# Mutations at a nanobody interface with bacterial biotin carboxylase

The nanobody covered a mostly hydrophobic strand on a bacterial biotin carboxylase, together with neighbouring loops that carried acidic side chains. The target sequence may represent a single domain of the protein.

Target sequence: MAHQVLAEMVANVLSVVAEPGATVAAGDIIVILESMKMEIPVLAEAGGILLDVKVRAGDVVQEGDILAVVA

Starting nanobody: QLQLVESGGGLVQAGGSLRLSCTASGFSKVMGWFRQGPGKEREFVASILVRTGFTNYADSVKGRFTISRDNAKNTLYLQMNSLKSEDTAVYYCAAGDRLRYLYLFIPEGYAYWGKGTRVTVSS

Co-folded model of the target and the binder:
């Protein structure tokens, strides 16, 4: 079933690492966020196919914003 | 259960170096180092994602400490250079399987802990 990957804090999107359509495994990096000068890797919590990435490098996200969808 | 055994602590002069080791009895998805100084709460030092090798450091140690892992030996390391008196603490190896990224930086994200190894930095 599809699973939404959510931002858990205010952050800048530093980079999008995984591309839509790719197969991801648990622990793979989907996006890297930046907050308070720290690079924060956002990880797939389970394996699946990355259906969509809702953000782009340079975006600002807030807690609850959808970053990606994995199935 | 996963058991973690730290070693390598000791007394060292300011400006010196130490290398801590942590042998793990099994696999986890995230490993890290925390420390607790006298009268202080346990604080994040460094973490490593086992699958990708991606590392994070507390700002206070960035550039001086390096976390690494030897997959064949299932051993986590912390190379500590340019040590300061403020680095004096009991250092704990930690391991966990929680992949939500906020848990990488707080003790609540780690289910398994070693007993710690003491590092004393004299000035």
């Amino acid at each position: 079933m599809a699973h939404q990957v959510l931002a858990e804090m205010v952050a800048n999107v530093l980079s999008v690492v995984a591309e839509p359509g790719a197969t991801v495994a648990a622990g793979d990096i989907i996006v890297i966020l930046e907050s308070m000068k720290m690079e924060i890797p956002v990880l797939a919590e389970a394996g699946g196919i990355l259906l969509d990435v809702k953000v782009r490098a340079g975006d600002v996200v807030q807690e609850g914003d959808i970053l990606a969808v994995v199935a | 259960q996963l058991q973690l055994v730290e070693s390598g602590g000791g007394l060292v002069q300011a400006g010196g170096s130490l290398r801590l080791s942590c042998t793990a009895s099994g696999f986890s998805k995230v490993m890290g180092w925390f420390r607790q100084g006298p009268g202080k709460e346990r604080e994040f030092v460094a973490s490593i994602l086992v699958r990708t090798g991606f590392t994070n450091y507390a700002d206070s140690v960035k550039g001086r400490f390096t976390i690494s892992r030897d997959n064949a030996k299932n051993t986590l390391y912390l190379q500590m250079n340019s040590l300061k008196s403020e680095d004096t603490a009991v250092y704990y190896c930690a391991a966990g399987d929680r992949l939500r990224y906020l848990y990488l930086f707080i003790p609540e994200g780690y289910a398994y802990w070693g007993k710690g190894t003491r590092v004393t930095v004299s000035s």

All structures and effects on binding described here were predicted by computation, not measured. Residues were numbered sequentially along each chain, without an antibody numbering scheme.

Target Met38, Ile40, Pro41, Val42 and Leu43 formed the nonpolar centre of the site, adjoined by Ile29 and Ile32 and bordered by Glu8, Asp28 and Glu45. Each step mutated the baseline, meaning the best nanobody so far, and mutations were carried forward only when they improved on it.

Step 1. Binder tyrosine 101 was changed to arginine. The tyrosine had packed against target Glu8, Ile40 and Val42 and hydrogen-bonded to the Glu8 backbone. Predicted affinity decreased. No reliable pose emerged, but a charged side chain may have suited this partly nonpolar site poorly, despite the nearby glutamate.

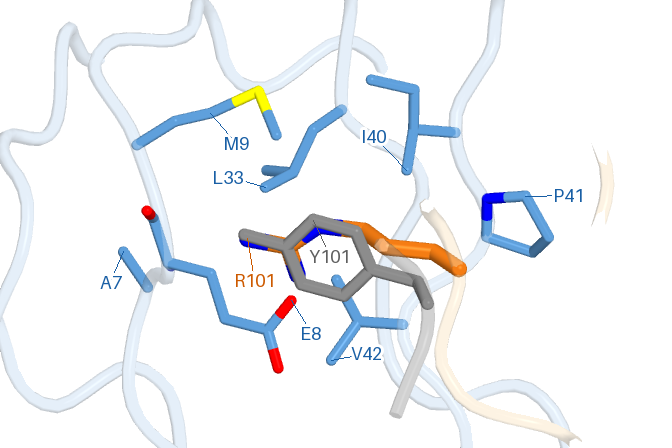
Binder tyrosine 101 (gray) to arginine (orange), with target residues including Glu8, Ile40 and Val42 in blue. Dashes in these pictures mark polar contacts in a single prediction; the text goes by what most predictions agree on, which may be fewer bonds.

Step 2. Binder tyrosine 101 was changed to phenylalanine, removing the hydroxyl from the ring beside target Glu8, and leucine 104, which lay on target Pro41, to tyrosine. The pair was computed to be unfavorable. The complex could not be modelled with confidence, and neither mutation could be blamed individually.

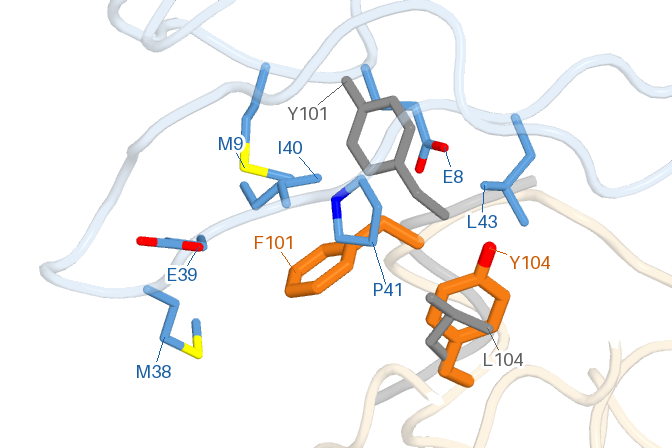
Binder tyrosine 101 to phenylalanine and leucine 104 to tyrosine, near target Glu8, Ile40 and Pro41.

Step 3. Binder arginine 51, which packed against target Gly27 and Asp28 and formed a salt bridge with the latter, was changed to lysine. Predicted affinity was essentially unchanged, and arginine stayed. Lysine lost the packing but kept the salt bridge, suggesting that charge mattered more than shape here.

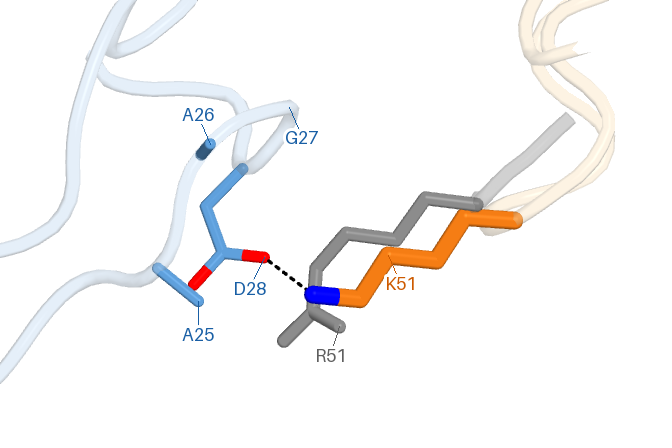
Binder arginine 51 to lysine, beside target Gly27 and Asp28.

Step 4. Binder phenylalanine 105, resting on target Met38 and Ile40, was changed to methionine. This lowered predicted affinity. The pose was uncertain, although a more flexible side chain may have covered this hydrophobic patch less firmly.

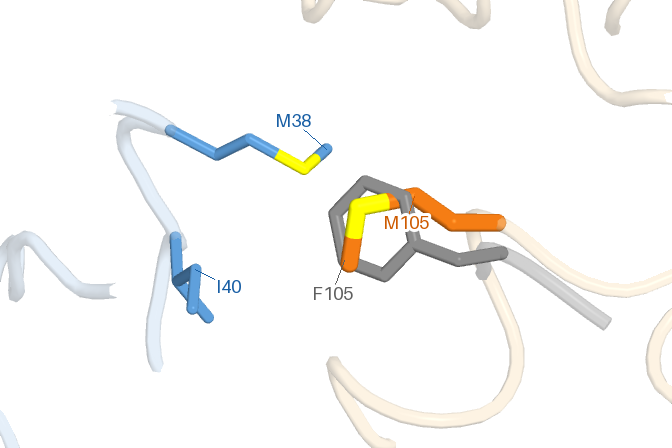
Binder phenylalanine 105 to methionine, with target Met38 and Ile40.

Step 5. Binder asparagine 56, hydrogen-bonded to the backbone of target Glu39, was changed to lysine. The computed effect was unfavorable. No dependable contacts could be assigned; a positive charge was possibly hard to accommodate so close to the target strand.

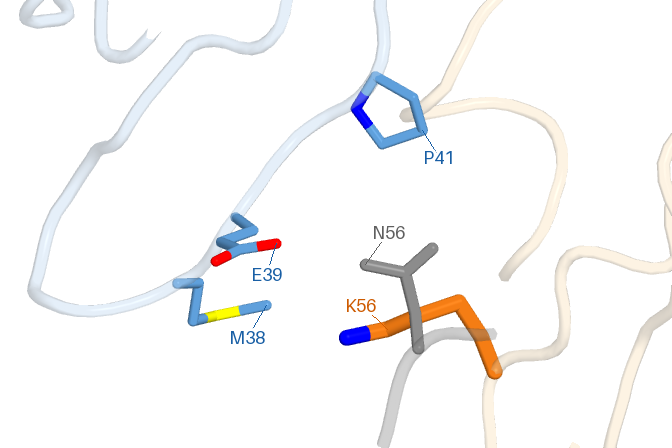
Binder asparagine 56 to lysine, near target Met38, Glu39 and Pro41.

Step 6. Binder tyrosine 101, set among target Glu8, Ile40 and Val42, was changed to leucine. A decrease in predicted affinity followed, without a well-defined pose. Hydrophobic character alone apparently could not replace the tyrosine's ring and hydrogen bond.

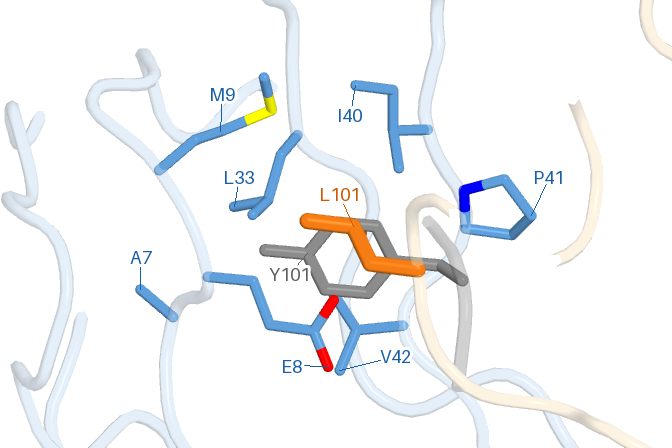
Binder tyrosine 101 to leucine, among target Glu8, Ile40 and Val42.

Step 7. Binder arginine 51, the partner of target Asp28, was changed to glutamate, and leucine 99, which contacted target Ala26, Gly27, Leu43 and Glu45, to tyrosine. Together they were computed to be unfavorable, leaving the starting design as the baseline. The binder could not be placed reliably. Repulsion from Asp28, crowding by the larger ring, or both could have been responsible.

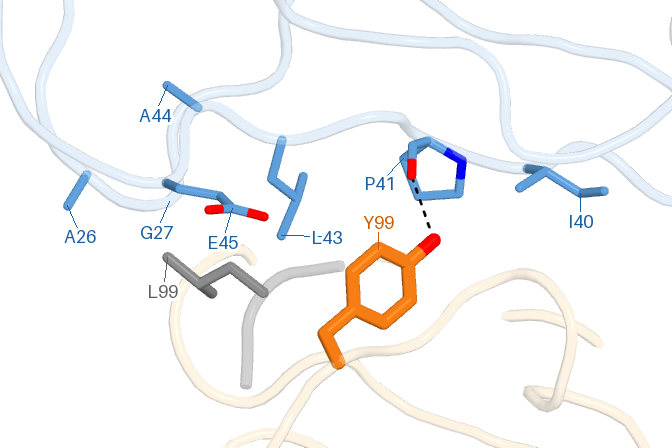
Binder leucine 99 to tyrosine, near target Ala26, Gly27, Leu43 and Glu45.

Step 8. Binder phenylalanine 54, lying on target Ile29, Ile32 and Pro41, was changed to tryptophan, and tyrosine 101, against target Glu8, Ile40 and Val42, to alanine. Predicted affinity increased, and both mutations entered the baseline. Trp54 covered the same residues, whereas Ala101 only grazed the target. The backbone of binder Leu102 gained a hydrogen bond to Glu8, and binder Asn56 lost its bond to target Glu39. The broader ring or a loop adjustment may have outweighed the lost tyrosine contacts, but the contributions were not separated.

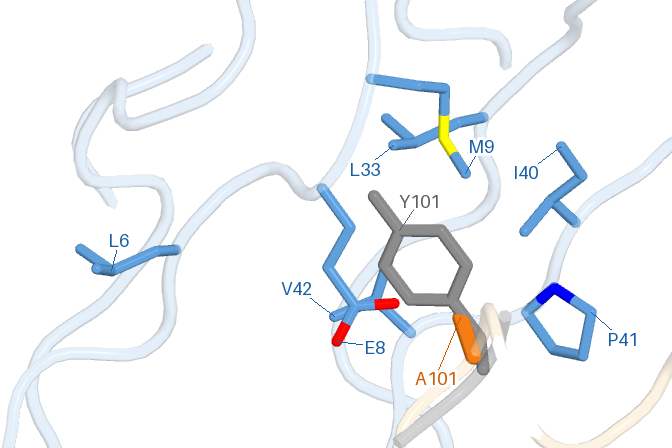
Binder tyrosine 101 to alanine, with target Glu8, Ile40, Pro41 and Val42.

Step 9. Binder tryptophan 54, over target Ile29, Ile32 and Pro41, was returned to phenylalanine, and leucine 102, whose backbone bonded to target Glu8, was changed to aspartate. Predicted affinity decreased sharply, and no trustworthy pose remained. The smaller ring and a new negative charge near Glu8 were both plausible causes.

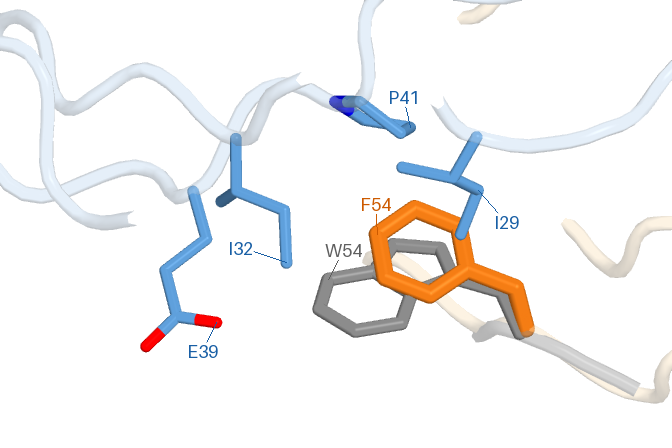
Binder tryptophan 54 to phenylalanine, overlaid on the earlier pose, with target Ile29, Ile32 and Pro41.

Step 10. Binder asparagine 56, by then only in marginal contact with target Glu39 and Pro41, was changed to methionine. The mutation was computed to be favorable and was retained. Met56 packed against Pro41, and binder Asp59 gained contact with target Lys37. With the asparagine's hydrogen bond already gone, an uncharged, nonpolar chain probably made better use of the position.

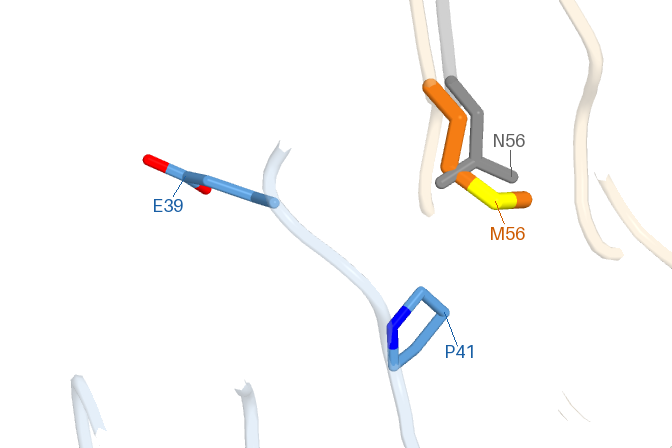
Binder asparagine 56 to methionine, beside target Glu39 and Pro41.

Step 11. Binder leucine 104, in contact with target Pro41, was changed to isoleucine. Predicted affinity fell. Ile104 merely brushed target Leu43, and binder Leu49 lost a contact with target Ile29. Branching closer to the backbone seemed to keep the side chain from reaching the proline.

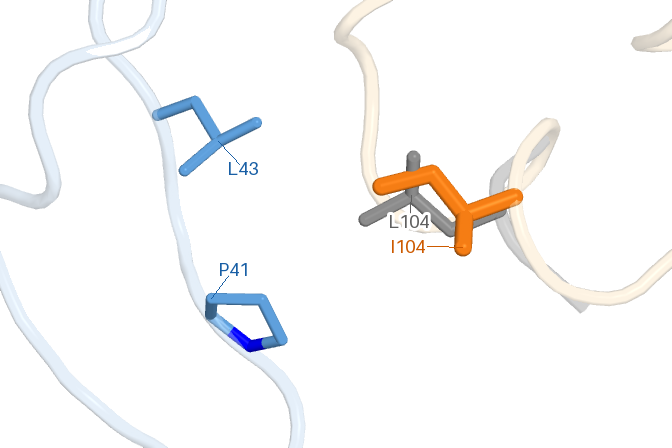
Binder leucine 104 to isoleucine, with target Pro41 and Leu43.

Step 12. Binder arginine 100, which touched target Glu45 and formed a salt bridge with Glu8, was changed to glutamine, and phenylalanine 105, on target Met38 and Ile40, to leucine. The computed effect was neutral, so the baseline stood. Gln100 kept only the Glu45 contact, Leu105 kept both hydrophobic partners, and binder Leu49 parted from target Ile29. The salt bridge appeared dispensable, unless the leucine compensated for its loss.

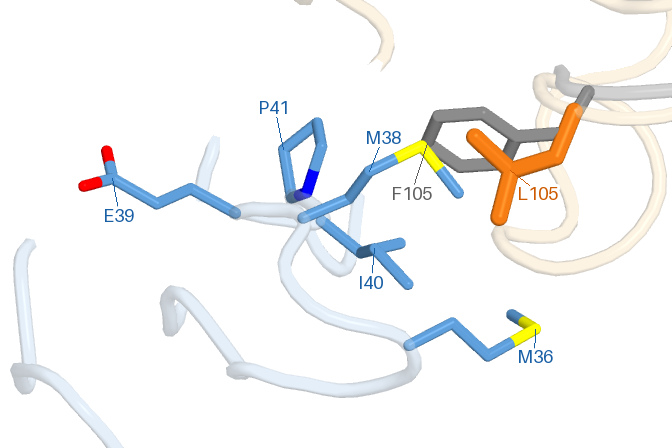
Binder phenylalanine 105 to leucine, near target Met38 and Ile40.

Step 13. Binder leucine 99, nestled among target Ala26, Gly27, Leu43 and Glu45, was changed to valine. This was computed to be strongly unfavorable. No convincing pose was found; the shorter, β-branched side chain perhaps could not span the gap between the target's loop and strand.

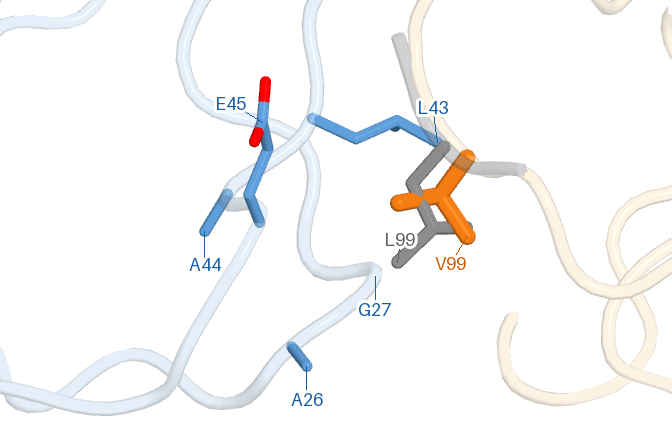
Binder leucine 99 to valine, among target Ala26, Gly27, Leu43 and Glu45.

Step 14. Binder leucine 49, which lay against target Ile29, Pro41 and Leu43, was changed to aspartate. The decrease in predicted affinity was large, and the binding geometry was unresolved. Burying a carboxylate against these nonpolar residues would probably have cost its hydration without supplying a partner.

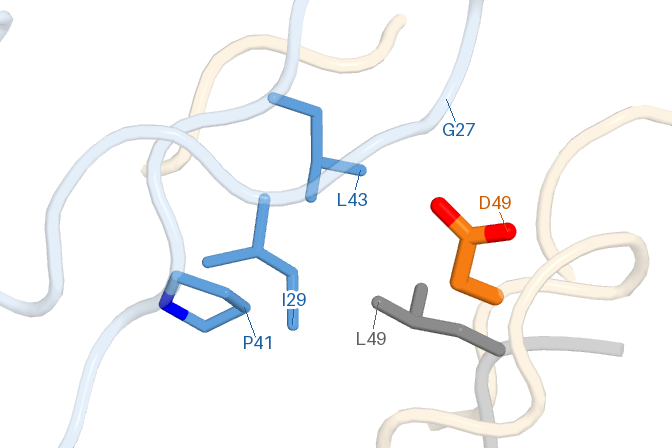
Binder leucine 49 to aspartate, facing target Ile29, Pro41 and Leu43.

Step 15. Binder leucine 99, with its contacts to target Ala26, Gly27, Leu43 and Glu45, was changed to isoleucine. Predicted affinity dropped steeply. Ile99 retained only the contact with Leu43. Because the two isomers are alike in size and hydrophobicity, the result pointed to a requirement for leucine's shape.

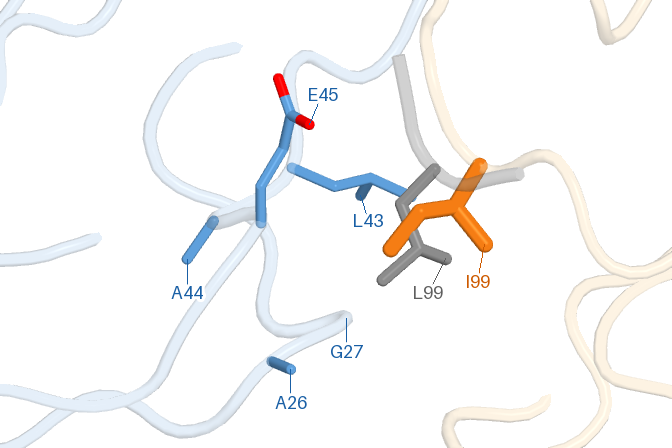
Binder leucine 99 to isoleucine, with target Ala26, Gly27, Leu43 and Glu45.

Step 16. Binder threonine 52, which skimmed target Gly27, Asp28 and Ile29, was changed to valine, and leucine 104, on target Pro41, to tyrosine. The pair was computed to be favorable and joined the baseline. Val52 packed against Ile29, while Tyr104 lay across target Ile40, Pro41 and Leu43 and hydrogen-bonded to the Pro41 backbone. These gains presumably outweighed the contacts lost by binder Phe44, Leu49 and Met56 with target Met38, Ile29 and Pro41, respectively. Neither mutation was tested alone, and Tyr104 had been part of an unfavorable pair in step 2.

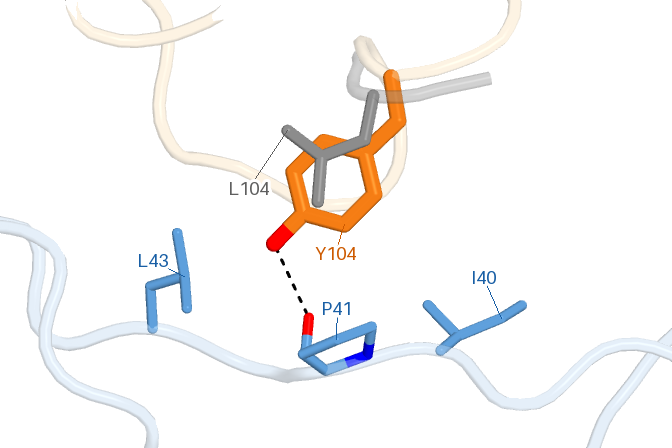
Binder leucine 104 to tyrosine, beside target Ile40, Pro41 and Leu43.

Step 17. Binder alanine 101, whose backbone at this stage hydrogen-bonded to target Glu8, was changed to histidine. Predicted affinity increased, and the histidine was kept. It packed against target Ala7, Glu8, Ile40 and Val42 and bonded to the Glu8 backbone. Binder Trp54 gained a hydrogen bond to the target Glu39 backbone, while binder Leu99 lost contact with target Gly27 and binder Leu102 lost its bond to Glu8. A polar ring likely helped by refilling the site once occupied by tyrosine.

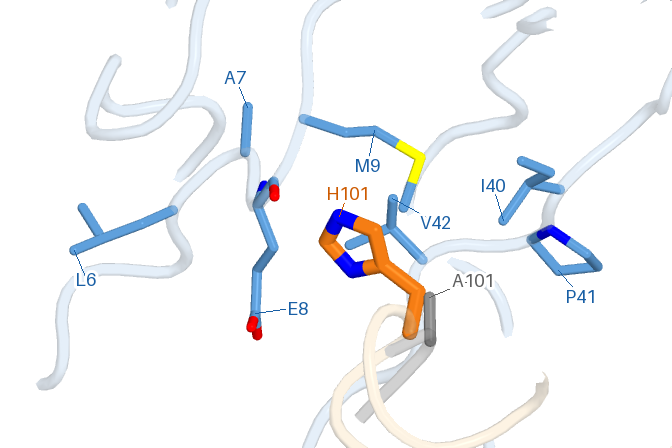
Binder alanine 101 to histidine, among target Ala7, Glu8, Ile40 and Val42.

Step 18. Binder leucine 102, which leaned on target Glu8, was changed to valine. Predicted affinity remained about level, and leucine stayed. Valine made the same contact, suggesting some tolerance of side-chain shape here.

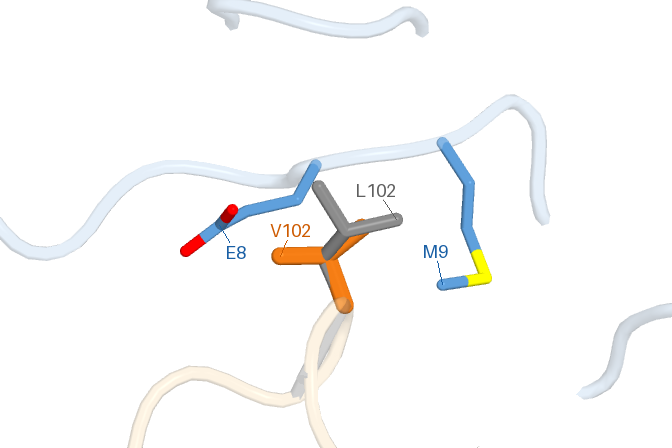
Binder leucine 102 to valine, near target Glu8 and Met9.

The best design was that of step 17, whose predicted affinity was far above that of the start and whose interface was modelled with confidence. Its net mutations were threonine 52 to valine, phenylalanine 54 to tryptophan, asparagine 56 to methionine, tyrosine 101 to histidine and leucine 104 to tyrosine.

Final nanobody: QLQLVESGGGLVQAGGSLRLSCTASGFSKVMGWFRQGPGKEREFVASILVRVGWTMYADSVKGRFTISRDNAKNTLYLQMNSLKSEDTAVYYCAAGDRLRHLYYFIPEGYAYWGKGTRVTVSS

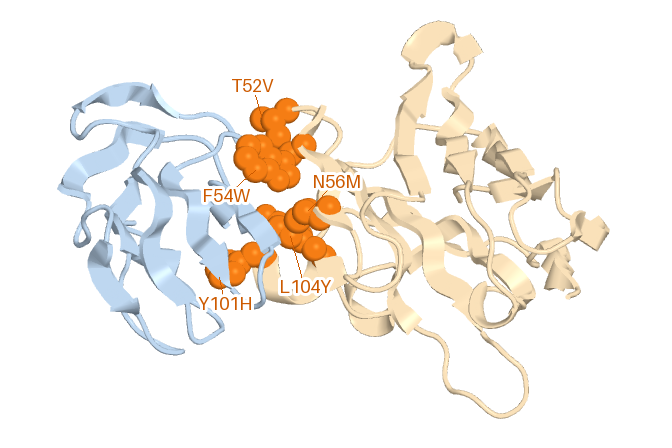
The final complex, with the target in pale blue, the binder in pale orange and side chains differing from the start as orange spheres.

Overall, the predictions favored nonpolar cover of the target strand, including rings that also hydrogen-bonded to the target backbone. Binder Trp54, His101 and Tyr104 made such bonds to target Glu39, Glu8 and Pro41, respectively, although only histidine was introduced alone. The predictions also favored leucine at binder positions 49 and 99 around target Leu43, and a positive charge at 51 opposite target Asp28. Nonpolar residues suited binder positions 52 and 56, as did phenylalanine, or possibly leucine, at 105. Positions 100 and 102 appeared more permissive.

The choices most clearly disfavored in the binder were β-branched residues at 99 and aspartate at 49. Smaller predicted penalties accompanied lysine at 56, arginine or leucine at 101, isoleucine at 104 and methionine at 105. Acidic residues facing target Asp28 or Glu8 also appeared best avoided, though that evidence came only from paired mutations.